The target was a nucleotide-binding universal stress protein of the UspA family, from Dyadobacter. The site lay on helices and neighbouring loops toward its C-terminus, a mixed surface of charged, polar and hydrophobic side chains.

Target sequence: MKNILLAINPEKPSIPCMQFGCYLAQLTQSRLTAVFVEKHLADKSPALKTVFGVPYVETILASDLPGYAEHEEMRAIYQETFTKICEDRGVRHSINQDLTSPLDGLIQESRFADLLVIARDTSLEHKTGQSPSDFVKDIIAKAECPVIVAPITFTEIDEILLAYDESRSSAFAVKQFSYLFPEMDELKLTMLHVNESGHENEVQREKLSHWLSAHFNYAAFKITTGKAGSELYKHLYNKKRTLVIMGSYGRTSFSTLLLPSTADSLLENLDLPFFFAHH

Starting minibinder, 92 residues: DKEEELKKLAEEFKKKLEESDDDDDGDDDDFFLLFFIFFNKFLEKFGDSFDDPEEIVDAFLKLFREFFDPEDEEELREMFKDLYEIYKERKQ

Here is the predicted structure of the unmutated complex.
Amino acid sequence: MKNILLAINPEKPSIPCMQFGCYLAQLTQSRLTAVFVEKHLADKSPALKTVFGVPYVETILASDLPGYAEHEEMRAIYQETFTKICEDRGVRHSINQDLTSPLDGLIQESRFADLLVIARDTSLEHKTGQSPSDFVKDIIAKAECPVIVAPITFTEIDEILLAYDESRSSAFAVKQFSYLFPEMDELKLTMLHVNESGHENEVQREKLSHWLSAHFNYAAFKITTGKAGSELYKHLYNKKRTLVIMGSYGRTSFSTLLLPSTADSLLENLDLPFFFAHH
Amino acid sequence: DKEEELKKLAEEFKKKLEESDDDDDGDDDDFFLLFFIFFNKFLEKFGDSFDDPEEIVDAFLKLFREFFDPEDEEELREMFKDLYEIYKERKQ
Repeated sequence: MKNILLAINPEKPSIPCMQFGCYLAQLTQSRLTAVFVEKHLADKSPALKTVFGVPYVETILASDLPGYAEHEEMRAIYQETFTKICEDRGVRHSINQDLTSPLDGLIQESRFADLLVIARDTSLEHKTGQSPSDFVKDIIAKAECPVIVAPITFTEIDEILLAYDESRSSAFAVKQFSYLFPEMDELKLTMLHVNESGHENEVQREKLSHWLSAHFNYAAFKITTGKAGSELYKHLYNKKRTLVIMGSYGRTSFSTLLLPSTADSLLENLDLPFFFAHH
Repeated sequence: DKEEELKKLAEEFKKKLEESDDDDDGDDDDFFLLFFIFFNKFLEKFGDSFDDPEEIVDAFLKLFREFFDPEDEEELREMFKDLYEIYKERKQ
């Protein structure tokens, strides 16, 4: 992995998310690019005006809007904070301020990145208190590279859990993770297969187990019965340093493991990093 | 003090349960997951107030009795005992 994007909401930035993105960049010797995702106006914006009853378009300056100076001061503080975090870890970094559209712009930037890191409550609208936000769910579904949803509390990663459901998406996700993070091959990886139906494809499980053993030095395999969300929560509730690999989220044709409401509850109630990748 | 915290926990549970009812196509996973999440919240706040796994599970089930069918009680007890053992191990 060479290039990591970090999405930052300058109105409610997550310092732990900055620390986590920087930790991953240090671990992988990657460049970290901060992308400020915000909905405020560009420096110049068109406005409709009427002079002597005739309409025309006029450019208004962002500097003329209420709260501009305070917003720019806070933005500068958070840029300095990001820079200091990266400098303290010796991480090459830059800041990208040129997004014209927060969602579509971030998706387009992800086309040219290896990984996107985002806080789970990143939102363009007013704070709703929801985690994950609708913006984050859209990014997970639409990003053109793998996405890690950062933990709320910064921790480093000591182990990996693969949420396996025999789907193409879960196998694809762990392969993408392995290619991006060869530096984590010494960590324990647990493949948790929740077999809700009572049916299992032993041949596919064995093939994936063989592949995992070639890419991770300490692979463990666990099969359980029950509901996928409840079993995942039971295994993850007491974990603090576990990265969770999941297949696609928010796409029904690519993810069969969890209903969207169940995935939302897991993300809201587990303070862990979640890795998503879809094809 | 503790009573106020219990009331807040019960109100949060009720709110979350109502939010999940809009899609009732038989997804028991959301229902049991919600109970697991709230039992863990209960343990984080009150787990040290109890020494006996049965006593803690009884206290929780009594608090949330209106939110589950009596037919589910034994399954919920078994799951909550598992979570209590995990909690106890982390506190050691």

Every structure and binding effect described here was computed, and none was measured. All mutations were in the binder, and each mutant was built on and compared with the current lead. At first that was the starting design, which could not be placed reliably on the target.

Changing aspartate 27 to tryptophan and aspartate 29 to glutamate was predicted to be neutral. Neither the large loop aromatic nor the longer acid in helix 2 came with a defined binding mode, and both were dropped.

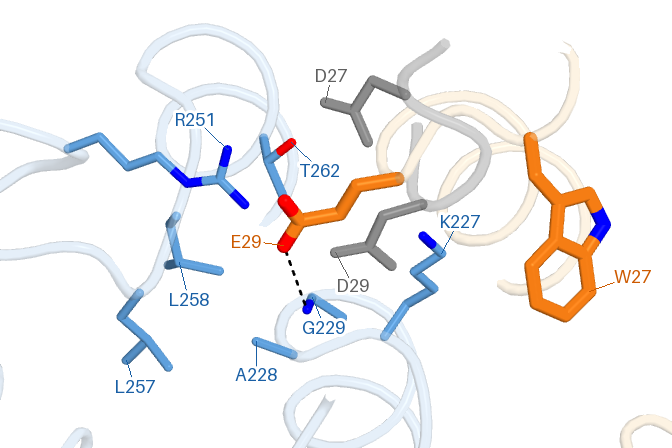
Aspartate 27 to tryptophan and aspartate 29 to glutamate, with old side chains gray, new ones orange, and target residues including Lys227, Leu258 and Thr262 blue. These views use one predicted model apiece and draw its polar contacts as dashes; the text goes by what most predictions agree on, which may be fewer bonds.

Arginine 90 to alanine had no appreciable predicted effect. With this positive charge trimmed from helix 4, the binder's position remained uncertain, and the starting design stayed the lead.

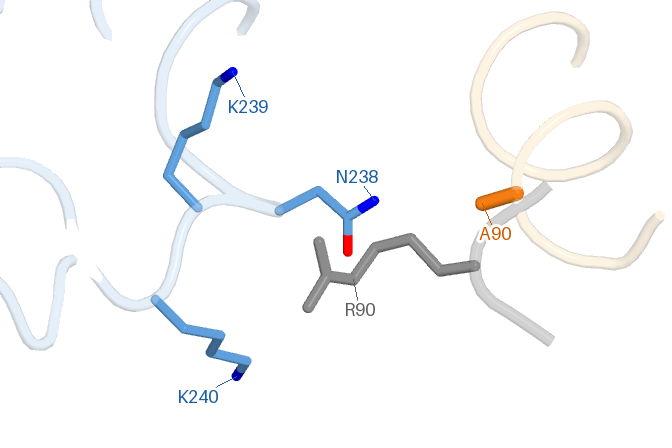
Arginine 90 to alanine, with target Asn238, Lys239 and Lys240.

Phenylalanine 32 to valine with phenylalanine 36 to isoleucine was also predicted to be neutral. Smaller, branched side chains in helix 2 left no trustworthy interface to interpret, and they were not kept.

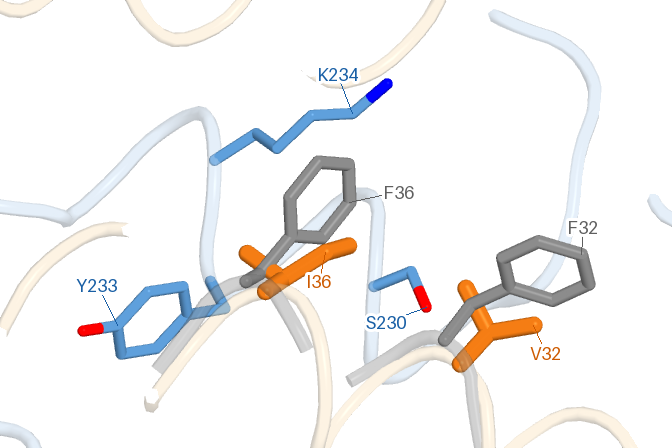
Phenylalanine 32 to valine and phenylalanine 36 to isoleucine, with target Ser230, Tyr233 and Lys234.

Leucine 83 to methionine was predicted to be strongly beneficial. The binder now settled into a defined position, with Met83 of helix 4 against target Tyr237. Methionine is longer and more flexible than leucine, and sulfur interacts well with aromatic rings, which may explain the fit. This mutant became the current lead.

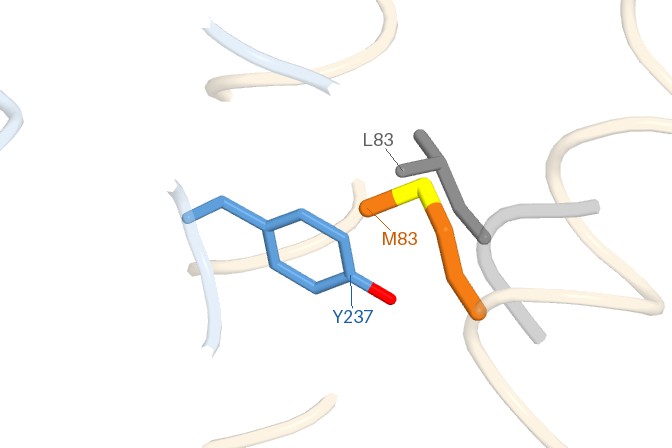
Leucine 83 to methionine, with target Tyr237.

Aspartate 28 to isoleucine with phenylalanine 36 to methionine was predicted to be tolerated, without gain. In helix 2, Ile28 reached target Lys227, where the aspartate had made no lasting contact, while Met36 kept target Ser230 and Tyr233 but let go of Lys234. Binder Met79 also lost that lysine, and binder Asp29 approached the like-charged target Glu196. Gains and losses may have cancelled, and the lead was unchanged.

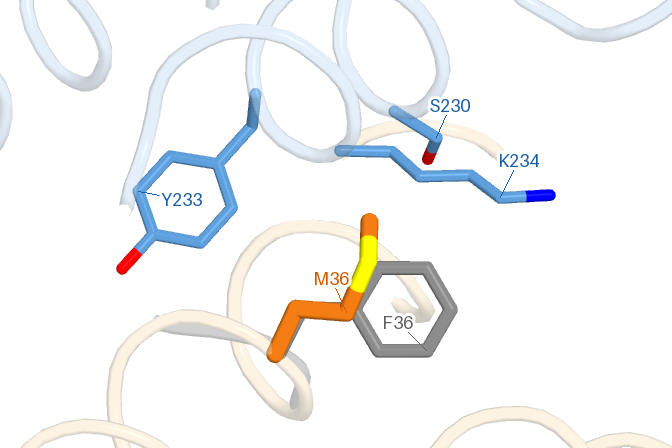
Phenylalanine 36 to methionine, with target Ser230, Tyr233 and Lys234.

For aspartate 28 to proline with leucine 33 to phenylalanine, the predicted effect was negative. Pro28 only grazed target Lys227. Leu33, in helix 2, had rested against target Gly229, Tyr233 and Leu266, and the ring added Ser230, Thr262 and Ser265, while binder Met79 gained target Tyr237. These wider contacts did not explain the setback. Crowding by the ring or backbone strain from proline was possible, and the pair was discarded.

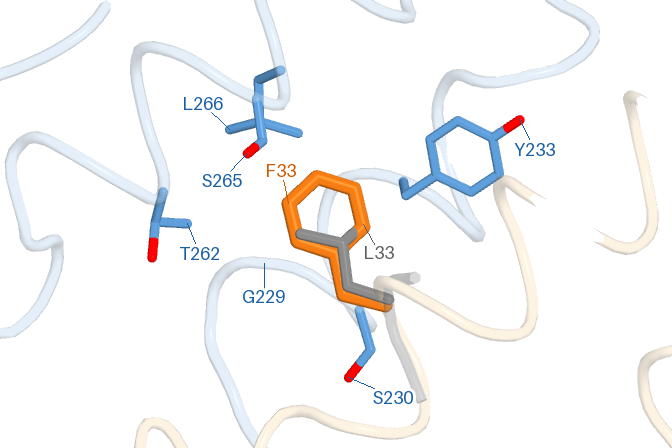
Leucine 33 to phenylalanine, with target residues including Gly229, Tyr233 and Leu266.

Leucine 33 to asparagine with methionine 79 to glutamine was predicted to be severely damaging. Leu33 had sat on the patch around target Tyr233 and Leu266, and Met79, in helix 4, against target Lys234. With amides at both positions, the binder could no longer be placed reliably. Lost hydrophobic packing was the likely cause, although neither mutation was isolated.

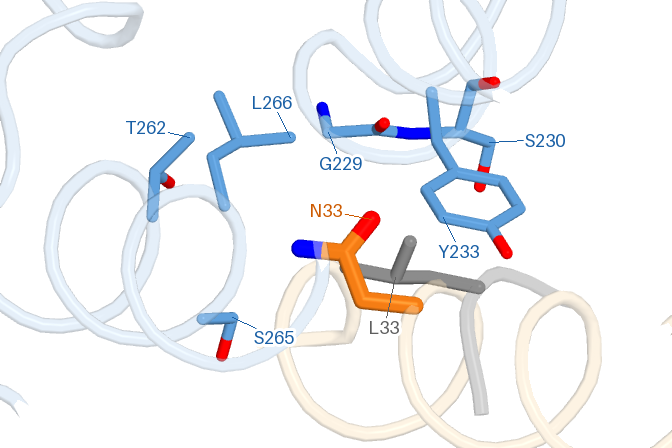
Leucine 33 to asparagine, with target residues including Gly229, Tyr233 and Leu266.

Phenylalanine 36 to leucine was predicted to be harmless. Leucine covered the same target residues, Ser230, Tyr233 and Lys234, and binder Leu33 gained a backbone hydrogen bond to that serine. An aromatic ring thus seemed unnecessary here, but with no clear advantage the lead kept Phe36.

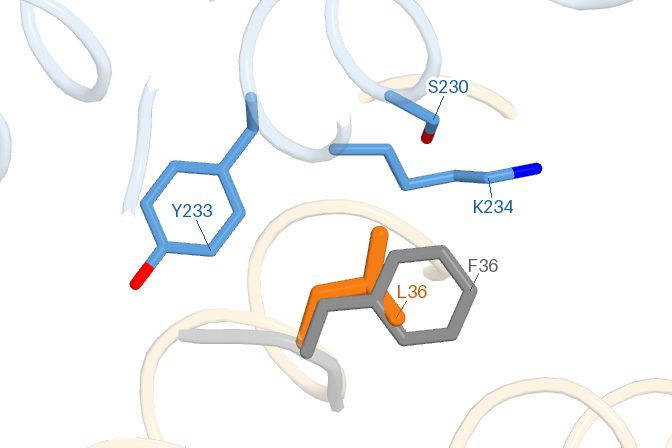
Phenylalanine 36 to leucine, with target Ser230, Tyr233 and Lys234.

The predicted effect of aspartate 30 to asparagine with asparagine 40 to tryptophan was strongly negative. In helix 2, the previously unengaged position 30 now met target Ser261 and Thr262 and hydrogen-bonded to Ser265. Trp40 lay against target Tyr237 as Asn40 had, joined by binder Ile86. Binder Asp29 drew near target Glu196, but that had also happened in a neutral mutant. The contacts gave no clear explanation, though tryptophan may have been too bulky. Neither mutation was kept.

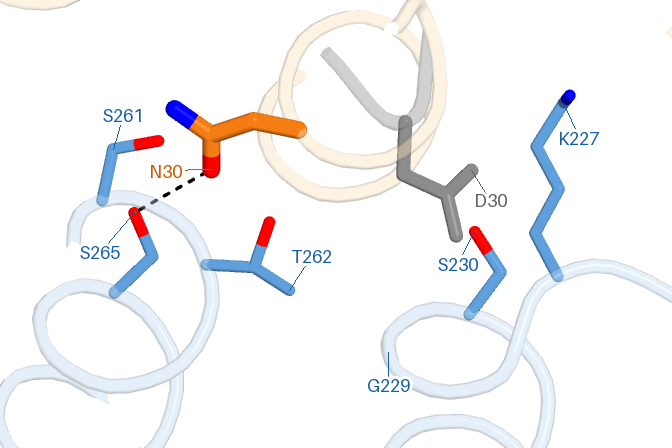
Aspartate 30 to asparagine, with target residues including Ser261, Thr262 and Ser265.

Phenylalanine 42 to tyrosine with methionine 79 to phenylalanine was predicted to be advantageous. Position 42, in helix 2, had no lasting target contact in either form. Phe79 kept methionine's contact with target Lys234 and extended to Tyr237. A ring suits both a lysine's aliphatic stem and a neighbouring aromatic, a plausible explanation, though the mutations were not separated. Both passed into the new lead.

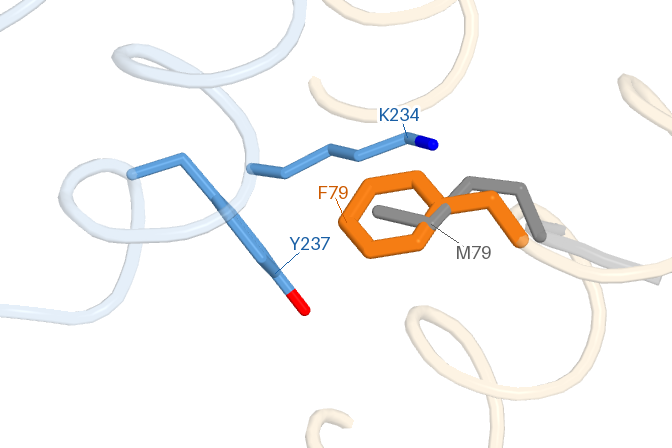
Methionine 79 to phenylalanine, with target Lys234 and Tyr237.

Aspartate 30 to arginine with leucine 33 to asparagine was predicted to be very harmful. In the current lead, Asp30 hydrogen-bonded to target Thr262, and Leu33 touched target Gly229, Ser230, Tyr233 and Leu266. The mutant had no dependable binding mode and was set aside. Both mutants carrying Asn33 had now behaved this way, suggesting a need for a nonpolar residue, although arginine could have contributed.

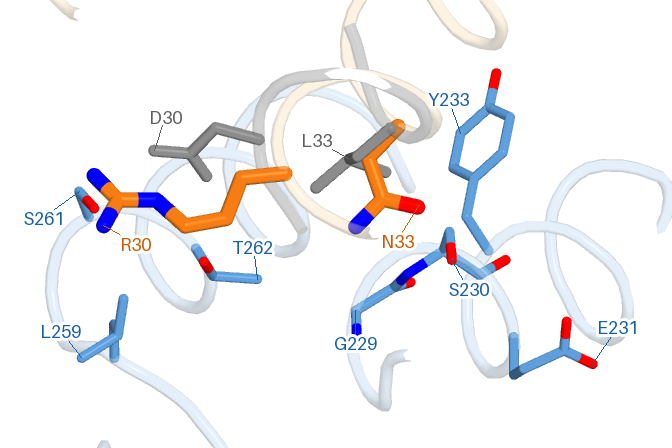
Aspartate 30 to arginine and leucine 33 to asparagine, laid onto the earlier design's pose, with target residues including Ser230, Tyr233 and Thr262.

Isoleucine 37 to glutamine with phenylalanine 79 to glutamate had a large negative predicted effect. Gln37, in helix 2, retained contact with target Tyr233 and Asn269 and added hydrogen bonds to Ser265 and Asn269. Glu79 formed a salt bridge with target Lys234 but gave up Tyr237. Binder Asn40 and Ile86 picked up target Tyr237 and Asn238, respectively, while binder Leu33 lost target Gly229 and Ser230. Polar groups pay to shed water, and the new bonds probably did not replace the hydrophobic packing. The lead stood.

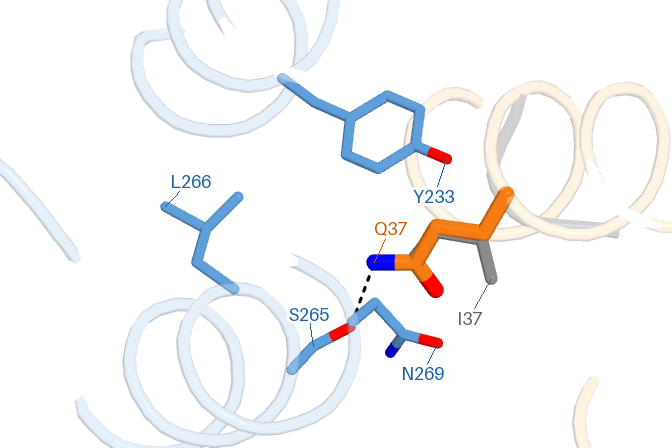
Isoleucine 37 to glutamine, with target Tyr233, Ser265, Leu266 and Asn269.

Aspartate 30 to glutamine with aspartate 82 to glutamate was predicted to be helpful. Gln30 preserved the hydrogen bond to target Thr262, bonded to Ser265 as well, and rested against Ser261. Glu82, in helix 4, lost the aspartate's glancing contact with target Tyr237, while binder Asn40 came against that ring. A longer, neutral amide may have reached the target's hydroxyls more comfortably, though its share of the gain was not isolated. Both mutations were carried forward.

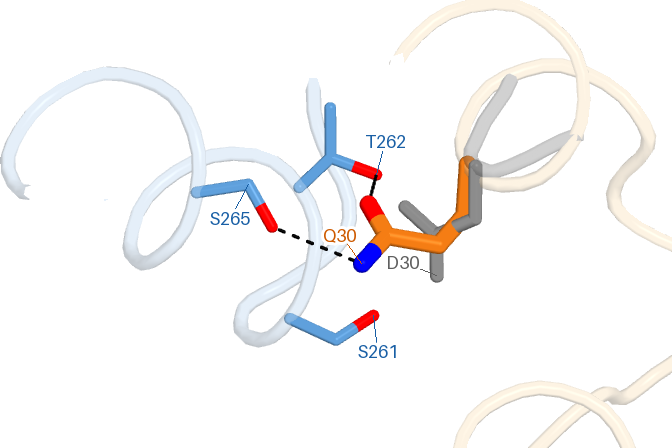
Aspartate 30 to glutamine, with target Ser261, Thr262 and Ser265.

Aspartate 27 to threonine with aspartate 29 to asparagine was predicted to be deleterious. Thr27 left target Leu259 and merely brushed Lys227. Asn29 removed the like-charge pairing with target Glu196 and still bonded to the Gly229 backbone, but lost the hydrogen bonds to Ser230. Binder Gln30 and Leu33 also lost packing against target Ser261 and Thr262, respectively, though binder Ile86 gained target Asn238. The losses apparently outweighed any electrostatic relief, and both aspartates stayed.

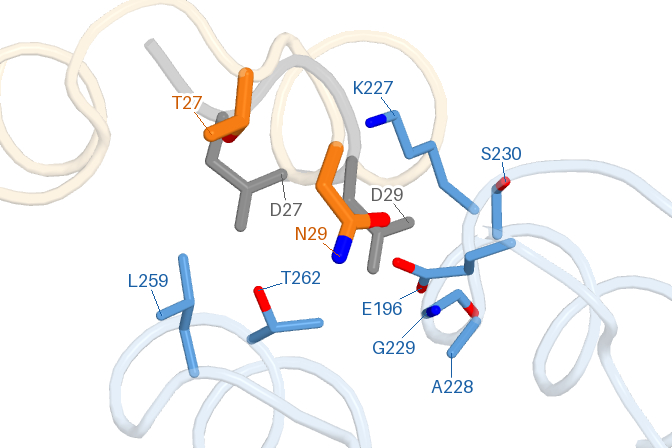
Aspartate 27 to threonine and aspartate 29 to asparagine, with target residues including Glu196, Lys227, Ser230 and Leu259.

Serine 49 to lysine with isoleucine 86 to aspartate was predicted to be neutral. Position 49, in helix 2, remained unengaged. In helix 4, Asp86 leaned on target Asn238, where isoleucine had only skimmed Tyr237 and Asn238, and binder Asn40 lost the tyrosine. Both mutated positions seemed peripheral, and the lead was retained.

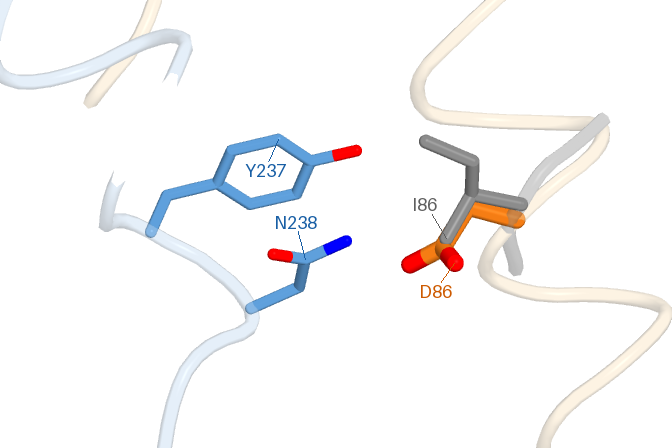
Isoleucine 86 to aspartate, with target Tyr237 and Asn238.

The best design therefore carried aspartate 30 to glutamine, phenylalanine 42 to tyrosine, methionine 79 to phenylalanine, aspartate 82 to glutamate and leucine 83 to methionine. Together these were predicted to be highly beneficial relative to the start, with a confidently modelled interface.

Final sequence: DKEEELKKLAEEFKKKLEESDDDDDGDDDQFFLLFFIFFNKYLEKFGDSFDDPEEIVDAFLKLFREFFDPEDEEELREFFKEMYEIYKERKQ

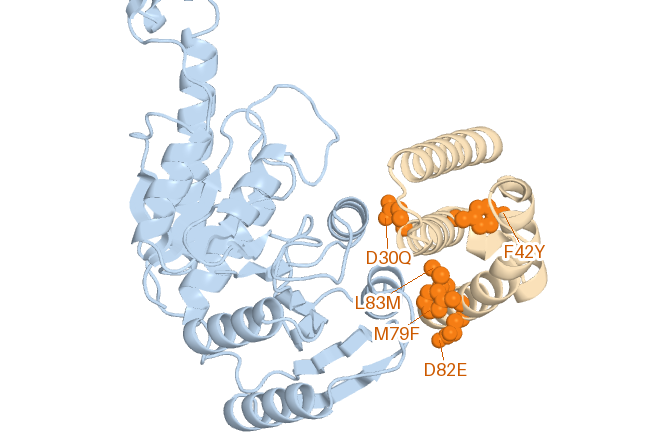
The final complex, with the target pale blue, the binder pale orange and side chains that differ from the start as orange spheres.

The predictions favored a hydrophobic face, built from binder helices 2 and 4, over target Tyr233, Lys234, Tyr237 and Leu266. Methionine at binder position 83, against target Tyr237, was the only gain traced to a single mutation. The preferred binder also had an aromatic at 79, leucine at 33 and isoleucine at 37, while 36 accepted phenylalanine, leucine or methionine.

Around that face, the models favored binder Asp29 hydrogen-bonding to target Gly229 and Ser230, and binder Gln30 to target Thr262 and Ser265. Binder Lys16 and Asp28 formed salt bridges with target Glu268 and Lys227, respectively, though their value was not isolated. On the evidence of paired mutations, the predictions argued against polar residues at binder positions 33, 37 and 79, bulky rings at 33 and 40, proline at 28, and replacing Asp27 and Asp29 together, even where such changes added contacts.